The target is thioredoxin, a small redox protein: MTKYIKDINDTSFDKDVLKSKLPVLVDFWAGWCVPCKTVSIILDEISKKYINKIKIVKINVDLNKIVPEKFNIRGIPTLILFKNGKNIAQKVGSLTKNELISFIDNNI

The starting binder is a nanobody (VHH): QLQLVESGGGLVQAGGSLRLSCTASGSAYAMGWFRQGPGKEREFVAVIYVSSGSIYYVDSVKGRFTISRDNAKNTLYLQMNSLKSEDTAVYYCAAKTEEYFIFNYWGKGTRVTVSS

Folding the sequences together gives this model.
Amino acid sequence: MTKYIKDINDTSFDKDVLKSKLPVLVDFWAGWCVPCKTVSIILDEISKKYINKIKIVKINVDLNKIVPEKFNIRGIPTLILFKNGKNIAQKVGSLTKNELISFIDNNI
Amino acid sequence: QLQLVESGGGLVQAGGSLRLSCTASGSAYAMGWFRQGPGKEREFVAVIYVSSGSIYYVDSVKGRFTISRDNAKNTLYLQMNSLKSEDTAVYYCAAKTEEYFIFNYWGKGTRVTVSS
Repeated sequence: MTKYIKDINDTSFDKDVLKSKLPVLVDFWAGWCVPCKTVSIILDEISKKYINKIKIVKINVDLNKIVPEKFNIRGIPTLILFKNGKNIAQKVGSLTKNELISFIDNNI
Repeated sequence: QLQLVESGGGLVQAGGSLRLSCTASGSAYAMGWFRQGPGKEREFVAVIYVSSGSIYYVDSVKGRFTISRDNAKNTLYLQMNSLKSEDTAVYYCAAKTEEYFIFNYWGKGTRVTVSS
């Protein structure tokens, strides 16, 4: 876990994601999820590029049930970009580093 | 619908061993074990990916538990050694049918009690 990526939970989601002044990229993951590990590595690699542009947070779907259910998370990895408290873009499945950069840049 | 039937739970003394089995009625992309202890949330224990054979464990069971699968019998196993009281839980067999899906097929569970 890098210092630029925060682990969040059901109780902190509203404050850290919905009420954030910056856009927030949320990574839904679990320890059994192999492609989630790849996405986590890519997020660590790019996190410094987005300092003061977006927040990057992770939520474990085994330890947190309220938020994943609220957003109907049926598959992981799932990335959701929130802006002004709204889900503005979503991607299910693995992606390359360049695809992740494009996902962020095209929506902020 | 994929059906999962667990067996092999019981009472065992700390330091002891137990083997759980789970028979599946159809094909899965991955099969795994989860457990729910008294007053706790259900937690991941182990997974095996059917085609690749890749295996992952939660840290608290590494070196003590072994997941395996008999392809011919379509049966998942969990060998549990060096059992501790904190391993007391209802153990659930689970499966997913697609690479990116969460686990969406669940057995009814088998109870494991570890006495000190």

Residues are numbered sequentially along each chain, not by an antibody scheme. All structures and binding outcomes here are computed predictions, and none comes from an experiment.

The site on thioredoxin is mostly loop, with some helix. It takes in the stretch from G31 to K37, a loop from I73 to P77, and G93 and S94, with V61, D62 and K65 nearby. In the starting model, the nanobody's F44, V47, K96 and F103 gather around target W32, while its Y49 and Y56 meet target V34. Its Y100 and I102, both in CDR3, lie along the target's I73–P77 loop.

Each candidate is compared with the baseline, the best design so far, which at first is the starting nanobody.

## Candidate 1: I102S

The nanobody's I102 nestles against target W32, R74, G75 and I76, and shares a backbone hydrogen bond with R74. With serine in its place, the modelled interaction gets weaker. No reliable binding geometry emerges, but a small polar side chain probably cannot cover the surface that isoleucine buries.

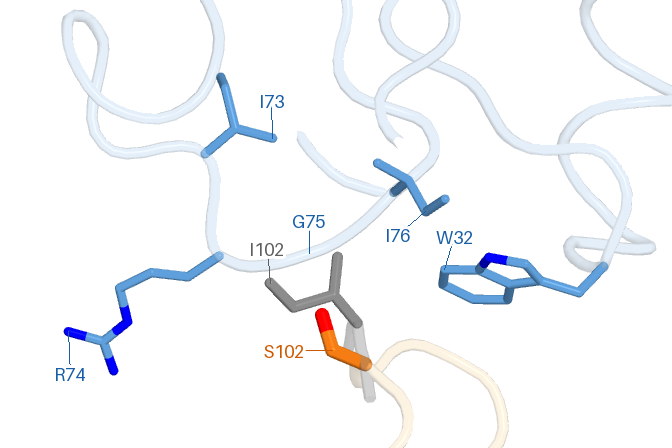
I102S beside target W32 and I73–I76, with the old side chain in gray, the new one in orange and target residues in blue. Throughout, dashed lines are the polar contacts of just the one model drawn; the text goes by what most predictions agree on, which may be fewer bonds.

## Candidate 2: Y100S

Binder Y100 rests against target P35, G93 and S94, hydrogen-bonds to S94, and pairs its backbone with that of I76. Serine here is predicted to be damaging. The model cannot place this candidate with confidence, though a plausible cause is that serine keeps a hydroxyl without the ring's reach or surface.

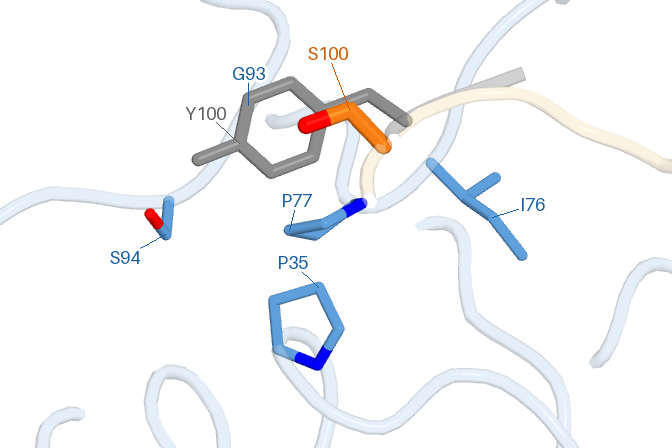
Y100S with target P35, I76, G93 and S94.

## Candidate 3: F103L

F103, also in CDR3, touches target W32. Changing it to leucine weakens the modelled interaction. The new contacts are uncertain, but since leucine is also hydrophobic, the shape of the phenyl ring may matter beside the tryptophan.

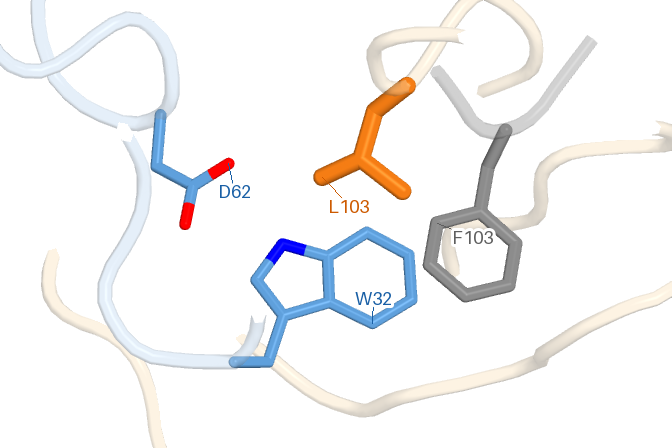
F103L near target W32 and D62.

## Candidate 4: F101S

Binder F101 only grazes target W32, R74 and G75. Replacing it with serine is predicted to be advantageous, and F101S enters the baseline. Serine brushes the same residues just as lightly, so the contacts do not explain the gain. Perhaps the loop settles more easily without a large, little-used ring.

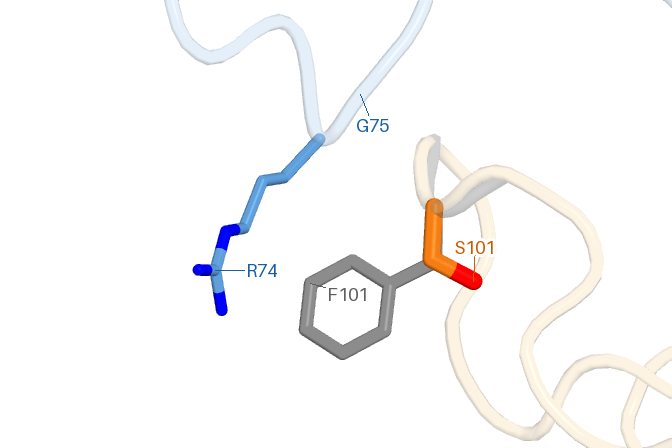
F101S next to target R74 and G75.

## Candidate 5: I102L

In the new baseline, binder I102 contacts target W32, R74 and I76 and keeps its backbone bond to R74. With its isomer leucine, the modelled interaction gets stronger, so I102L is carried forward. Leucine touches the same residues, although the backbone bond is absent from this model. Branching farther from the backbone may let it fit better between W32 and I76.

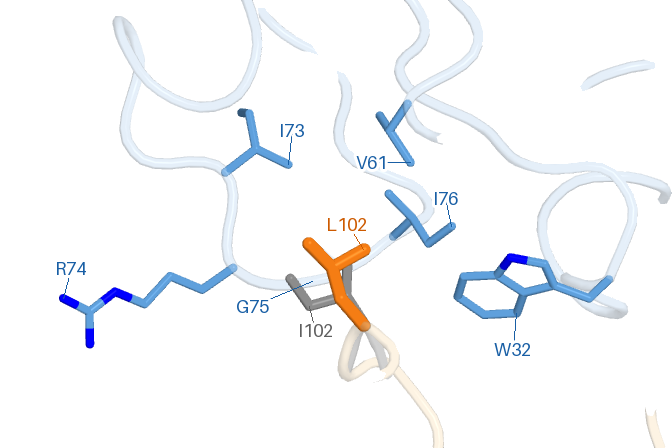
I102L among target W32, V61, R74 and I76.

## Candidate 6: Y100W

Tryptophan enlarges the ring at binder Y100, which now lies against target P35 and G93 and hydrogen-bonds to S94 and the I76 backbone. The modelled interaction becomes much weaker. Tryptophan preserves these contacts except for the bond to S94. That loss, perhaps along with an awkward fit for the wider ring, is the likely cost.

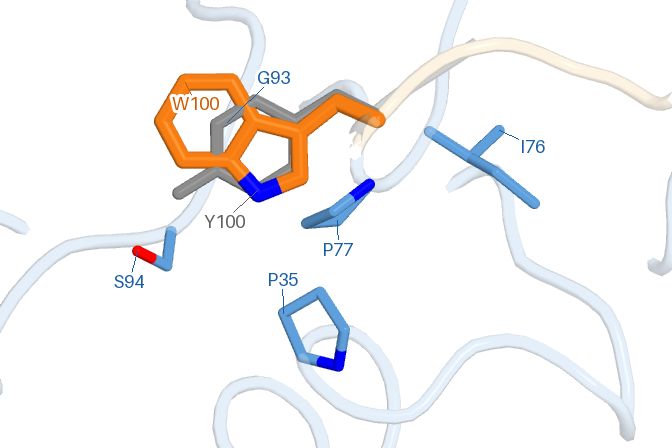
Y100W with target P35, I76, G93 and S94.

## Candidate 7: Y56R

In the nanobody's CDR2 region, Y56 leans on target V34 and K37. Arginine here strengthens the modelled interaction and joins F101S + I102L in the baseline. It still touches V34 and adds hydrogen bonds to the backbone of target G31 and C33. These may outweigh the drawback of bringing its positive charge close to K37.

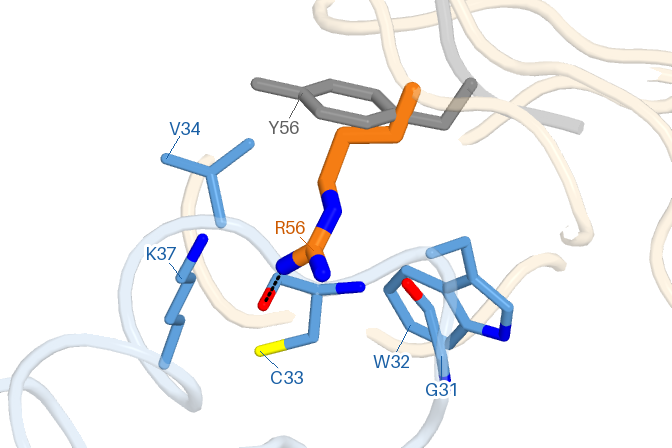
Y56R beside target G31, C33, V34 and K37.

## Candidate 8: Y100D

Aspartate replaces binder Y100, whose ring covers target P35 and G93 and which hydrogen-bonds to S94. The substitution is predicted to be severely damaging. Only the backbone bond to target I76 survives. A short, charged side chain probably leaves this surface uncovered while being costly to draw out of water.

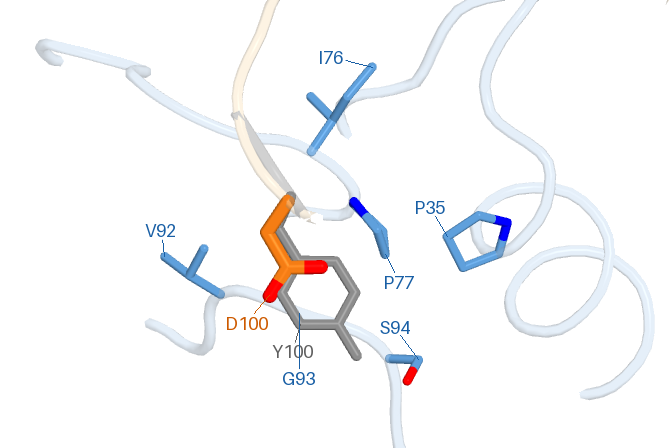
Y100D near target P35, I76 and V92–S94.

## Candidate 9: V47G

V47, in the nanobody framework, is part of the cluster around target W32. When it becomes glycine, the modelled interaction gets weaker. G47 makes no lasting contact with the target, and removing the side chain likely opens a gap beside the tryptophan.

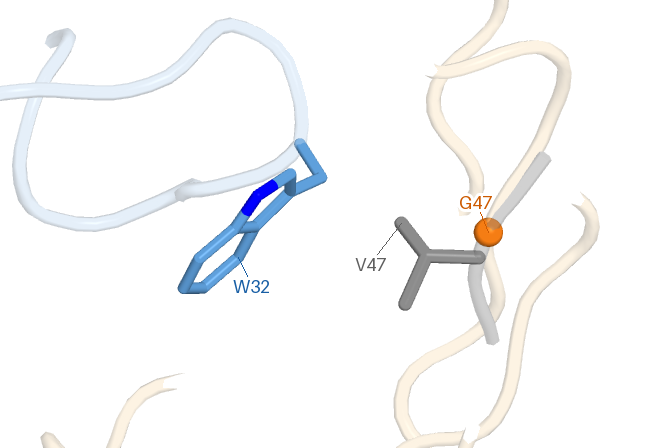
V47G and target W32.

## Candidate 10: S101P

Binder S101 makes only glancing contact with target W32, R74 and G75. Proline at this position is predicted to be highly damaging, and no dependable arrangement of the complex is found. Proline restricts the backbone and removes its amide hydrogen, which could distort the loop that presents the nanobody's Y100 and L102.

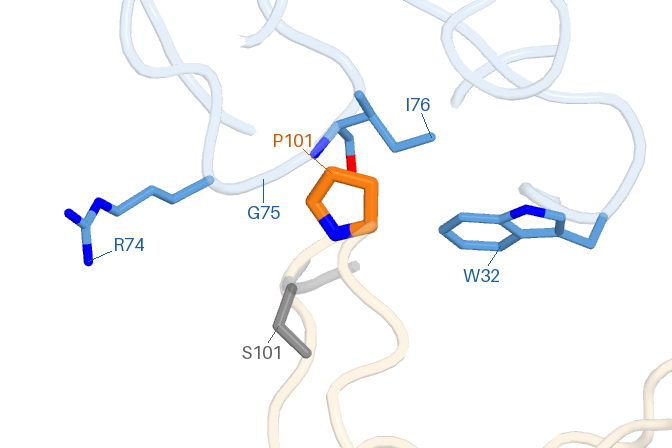
S101P laid onto the earlier design's pose, with target W32 and R74–I76.

## Candidate 11: F103W

Here binder F103, which sits against target W32, grows into a tryptophan. The result is a weaker modelled interaction. The new ring still touches W32, so the contacts alone give no reason. Taken with the leucine result, this suggests a space better matched to phenylalanine than to either an aliphatic chain or a larger ring.

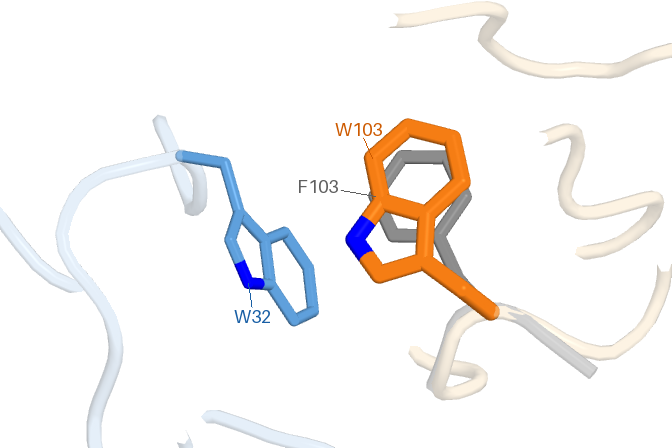
F103W beside target W32.

## Candidate 12: Y100N

Asparagine puts a neutral amide in place of binder Y100, which contacts target P35, G93, S94 and I76. The modelled interaction gets far weaker. Like aspartate, asparagine retains just the backbone bond to I76. Charge alone is therefore unlikely to explain the aspartate result, and the lost side-chain contacts look like the shared problem.

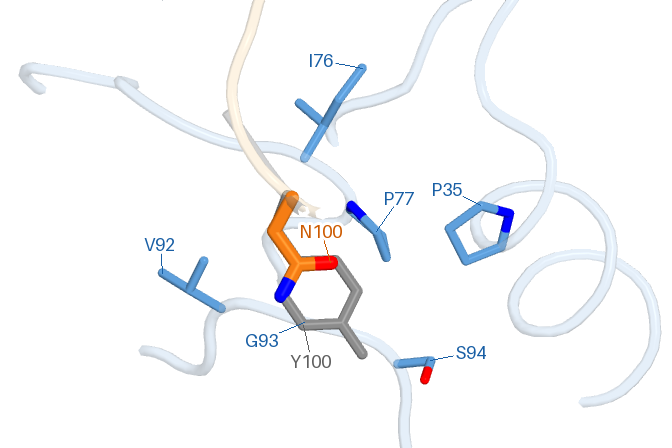
Y100N with target P35, I76 and V92–S94.

## Candidate 13: L102V

Binder L102 spans target W32, R74 and I76, and valine shortens it by one carbon. This is predicted to be very damaging. Valine touches W32 and R74 and shows the backbone bond to R74, but it no longer reaches I76. Filling the space toward I76 seems to count for more than that bond.

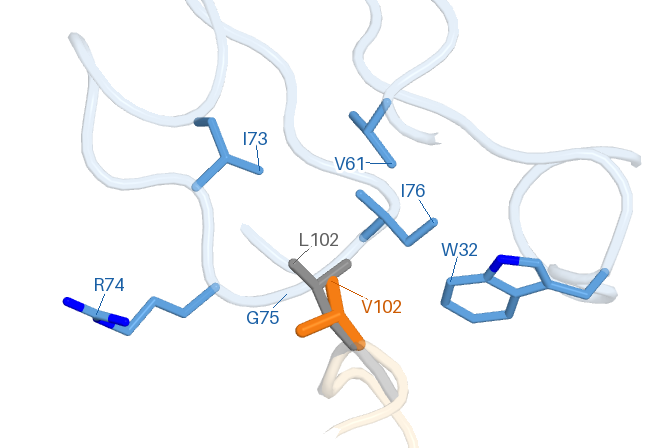
L102V among target W32, V61, R74 and I76.

## Candidate 14: L102D

Aspartate has roughly the outline of binder L102 but brings a charge to its place against target W32, R74 and I76. The modelled interaction weakens sharply, and the candidate's placement is too uncertain to read contacts from. Despite the nearby arginine, this spot appears to call for a nonpolar side chain, as the serine result also suggests.

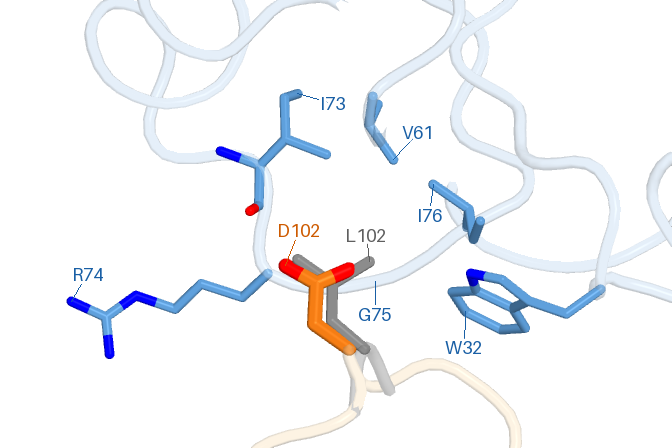
L102D laid onto the earlier design's pose, with target W32, V61, R74 and I76.

## Candidate 15: Y100L

Leucine offers an aliphatic alternative to binder Y100, which meets target P35 and G93 and bonds to S94 and I76. It is predicted to be damaging, though less so than tryptophan, aspartate or asparagine. Leucine keeps the I76 backbone bond and the G93 contact but loses P35 and S94. Its nonpolar bulk probably replaces only part of what tyrosine supplies.

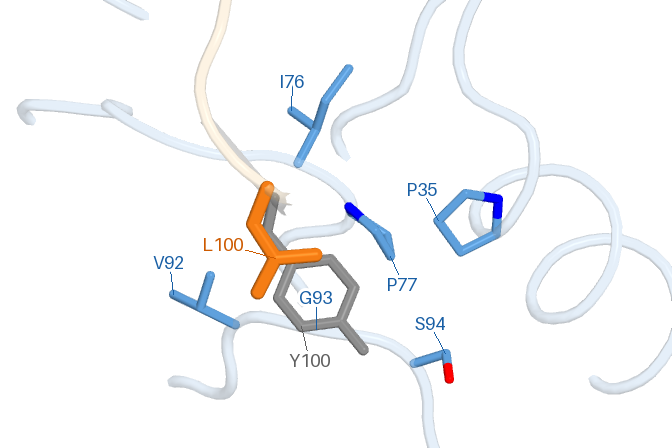
Y100L near target P35, I76 and V92–S94.

## Candidate 16: R56P

Binder R56 hydrogen-bonds to the backbone of target G31 and C33, touches V34 and sits close to K37. With proline, the modelled interaction gets stronger, and P56 replaces arginine in the baseline. The hydrogen bonds are gone, but proline lies against both W32 and V34 of the target. Added nonpolar contact and relief from the repulsion with K37 may more than repay the loss.

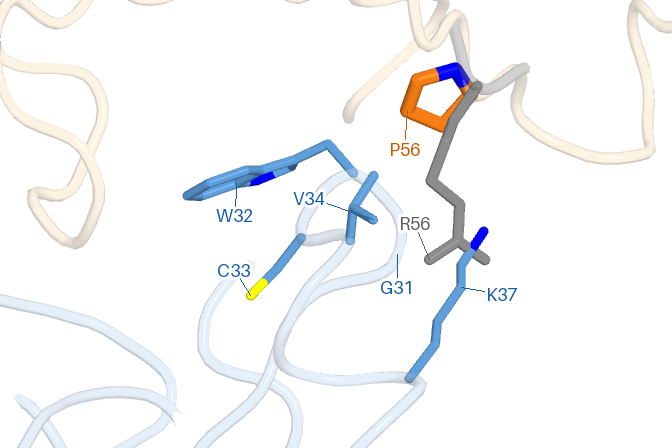
R56P beside target G31–V34 and K37.

## Candidate 17: Y49L

The nanobody's Y49 rests on target V34 and hydrogen-bonds to the backbone of W32. Leucine makes the modelled interaction weaker, so tyrosine stays. L49 keeps the V34 contact but not the hydrogen bond, which points to the missing hydroxyl as the likely cause.

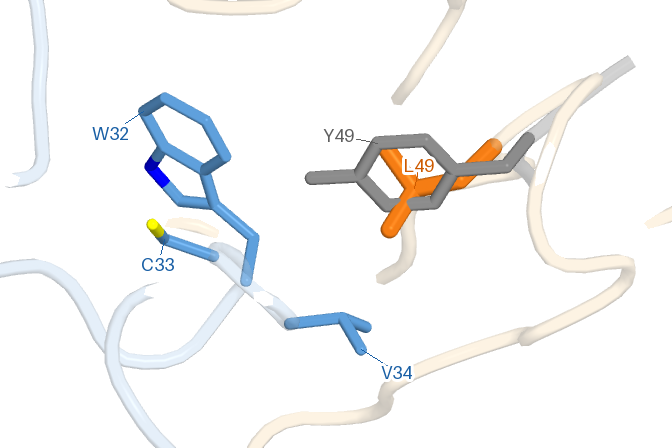
Y49L with target W32, C33 and V34.

## The best design

Candidate 16, which differs from the start by Y56P + F101S + I102L, ranks highest. Its modelled interaction is much stronger than the starting nanobody's, and its interface is predicted with confidence. In this model, binder L102 also touches target G75 and shows the backbone bond to R74.

Its sequence is: QLQLVESGGGLVQAGGSLRLSCTASGSAYAMGWFRQGPGKEREFVAVIYVSSGSIPYVDSVKGRFTISRDNAKNTLYLQMNSLKSEDTAVYYCAAKTEEYSLFNYWGKGTRVTVSS

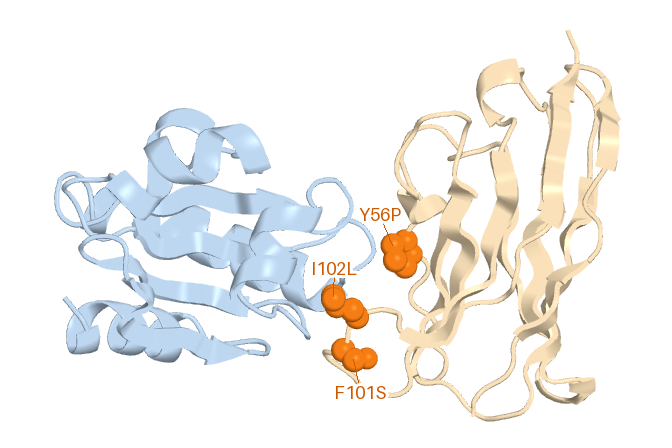
The whole final complex, with thioredoxin in pale blue, the nanobody in pale orange and the side chains that differ from the start as orange spheres.

## What thioredoxin wants from a binder

The predictions favor a close, largely nonpolar enclosure for target W32, formed here by the nanobody's F34, F44, V47, P56, K96, L102 and F103. Valine is preferred to glycine at binder position 47, and phenylalanine to leucine or tryptophan at 103. At 102, leucine does best, apparently because it is hydrophobic and long enough to reach target I76. Shorter, polar or charged residues there are predicted to weaken binding.

The models also favor tyrosine at binder positions 49 and 100, where it combines surface contact with a hydrogen bond, to the target's W32 backbone and to S94 respectively. None of the replacements tried at either position matches it.

At binder position 56, the predictions rank proline above arginine and arginine above tyrosine, suggesting a compact, uncharged residue against target W32 and V34. Position 101 makes little contact, and there they favor a small residue such as serine and argue strongly against proline.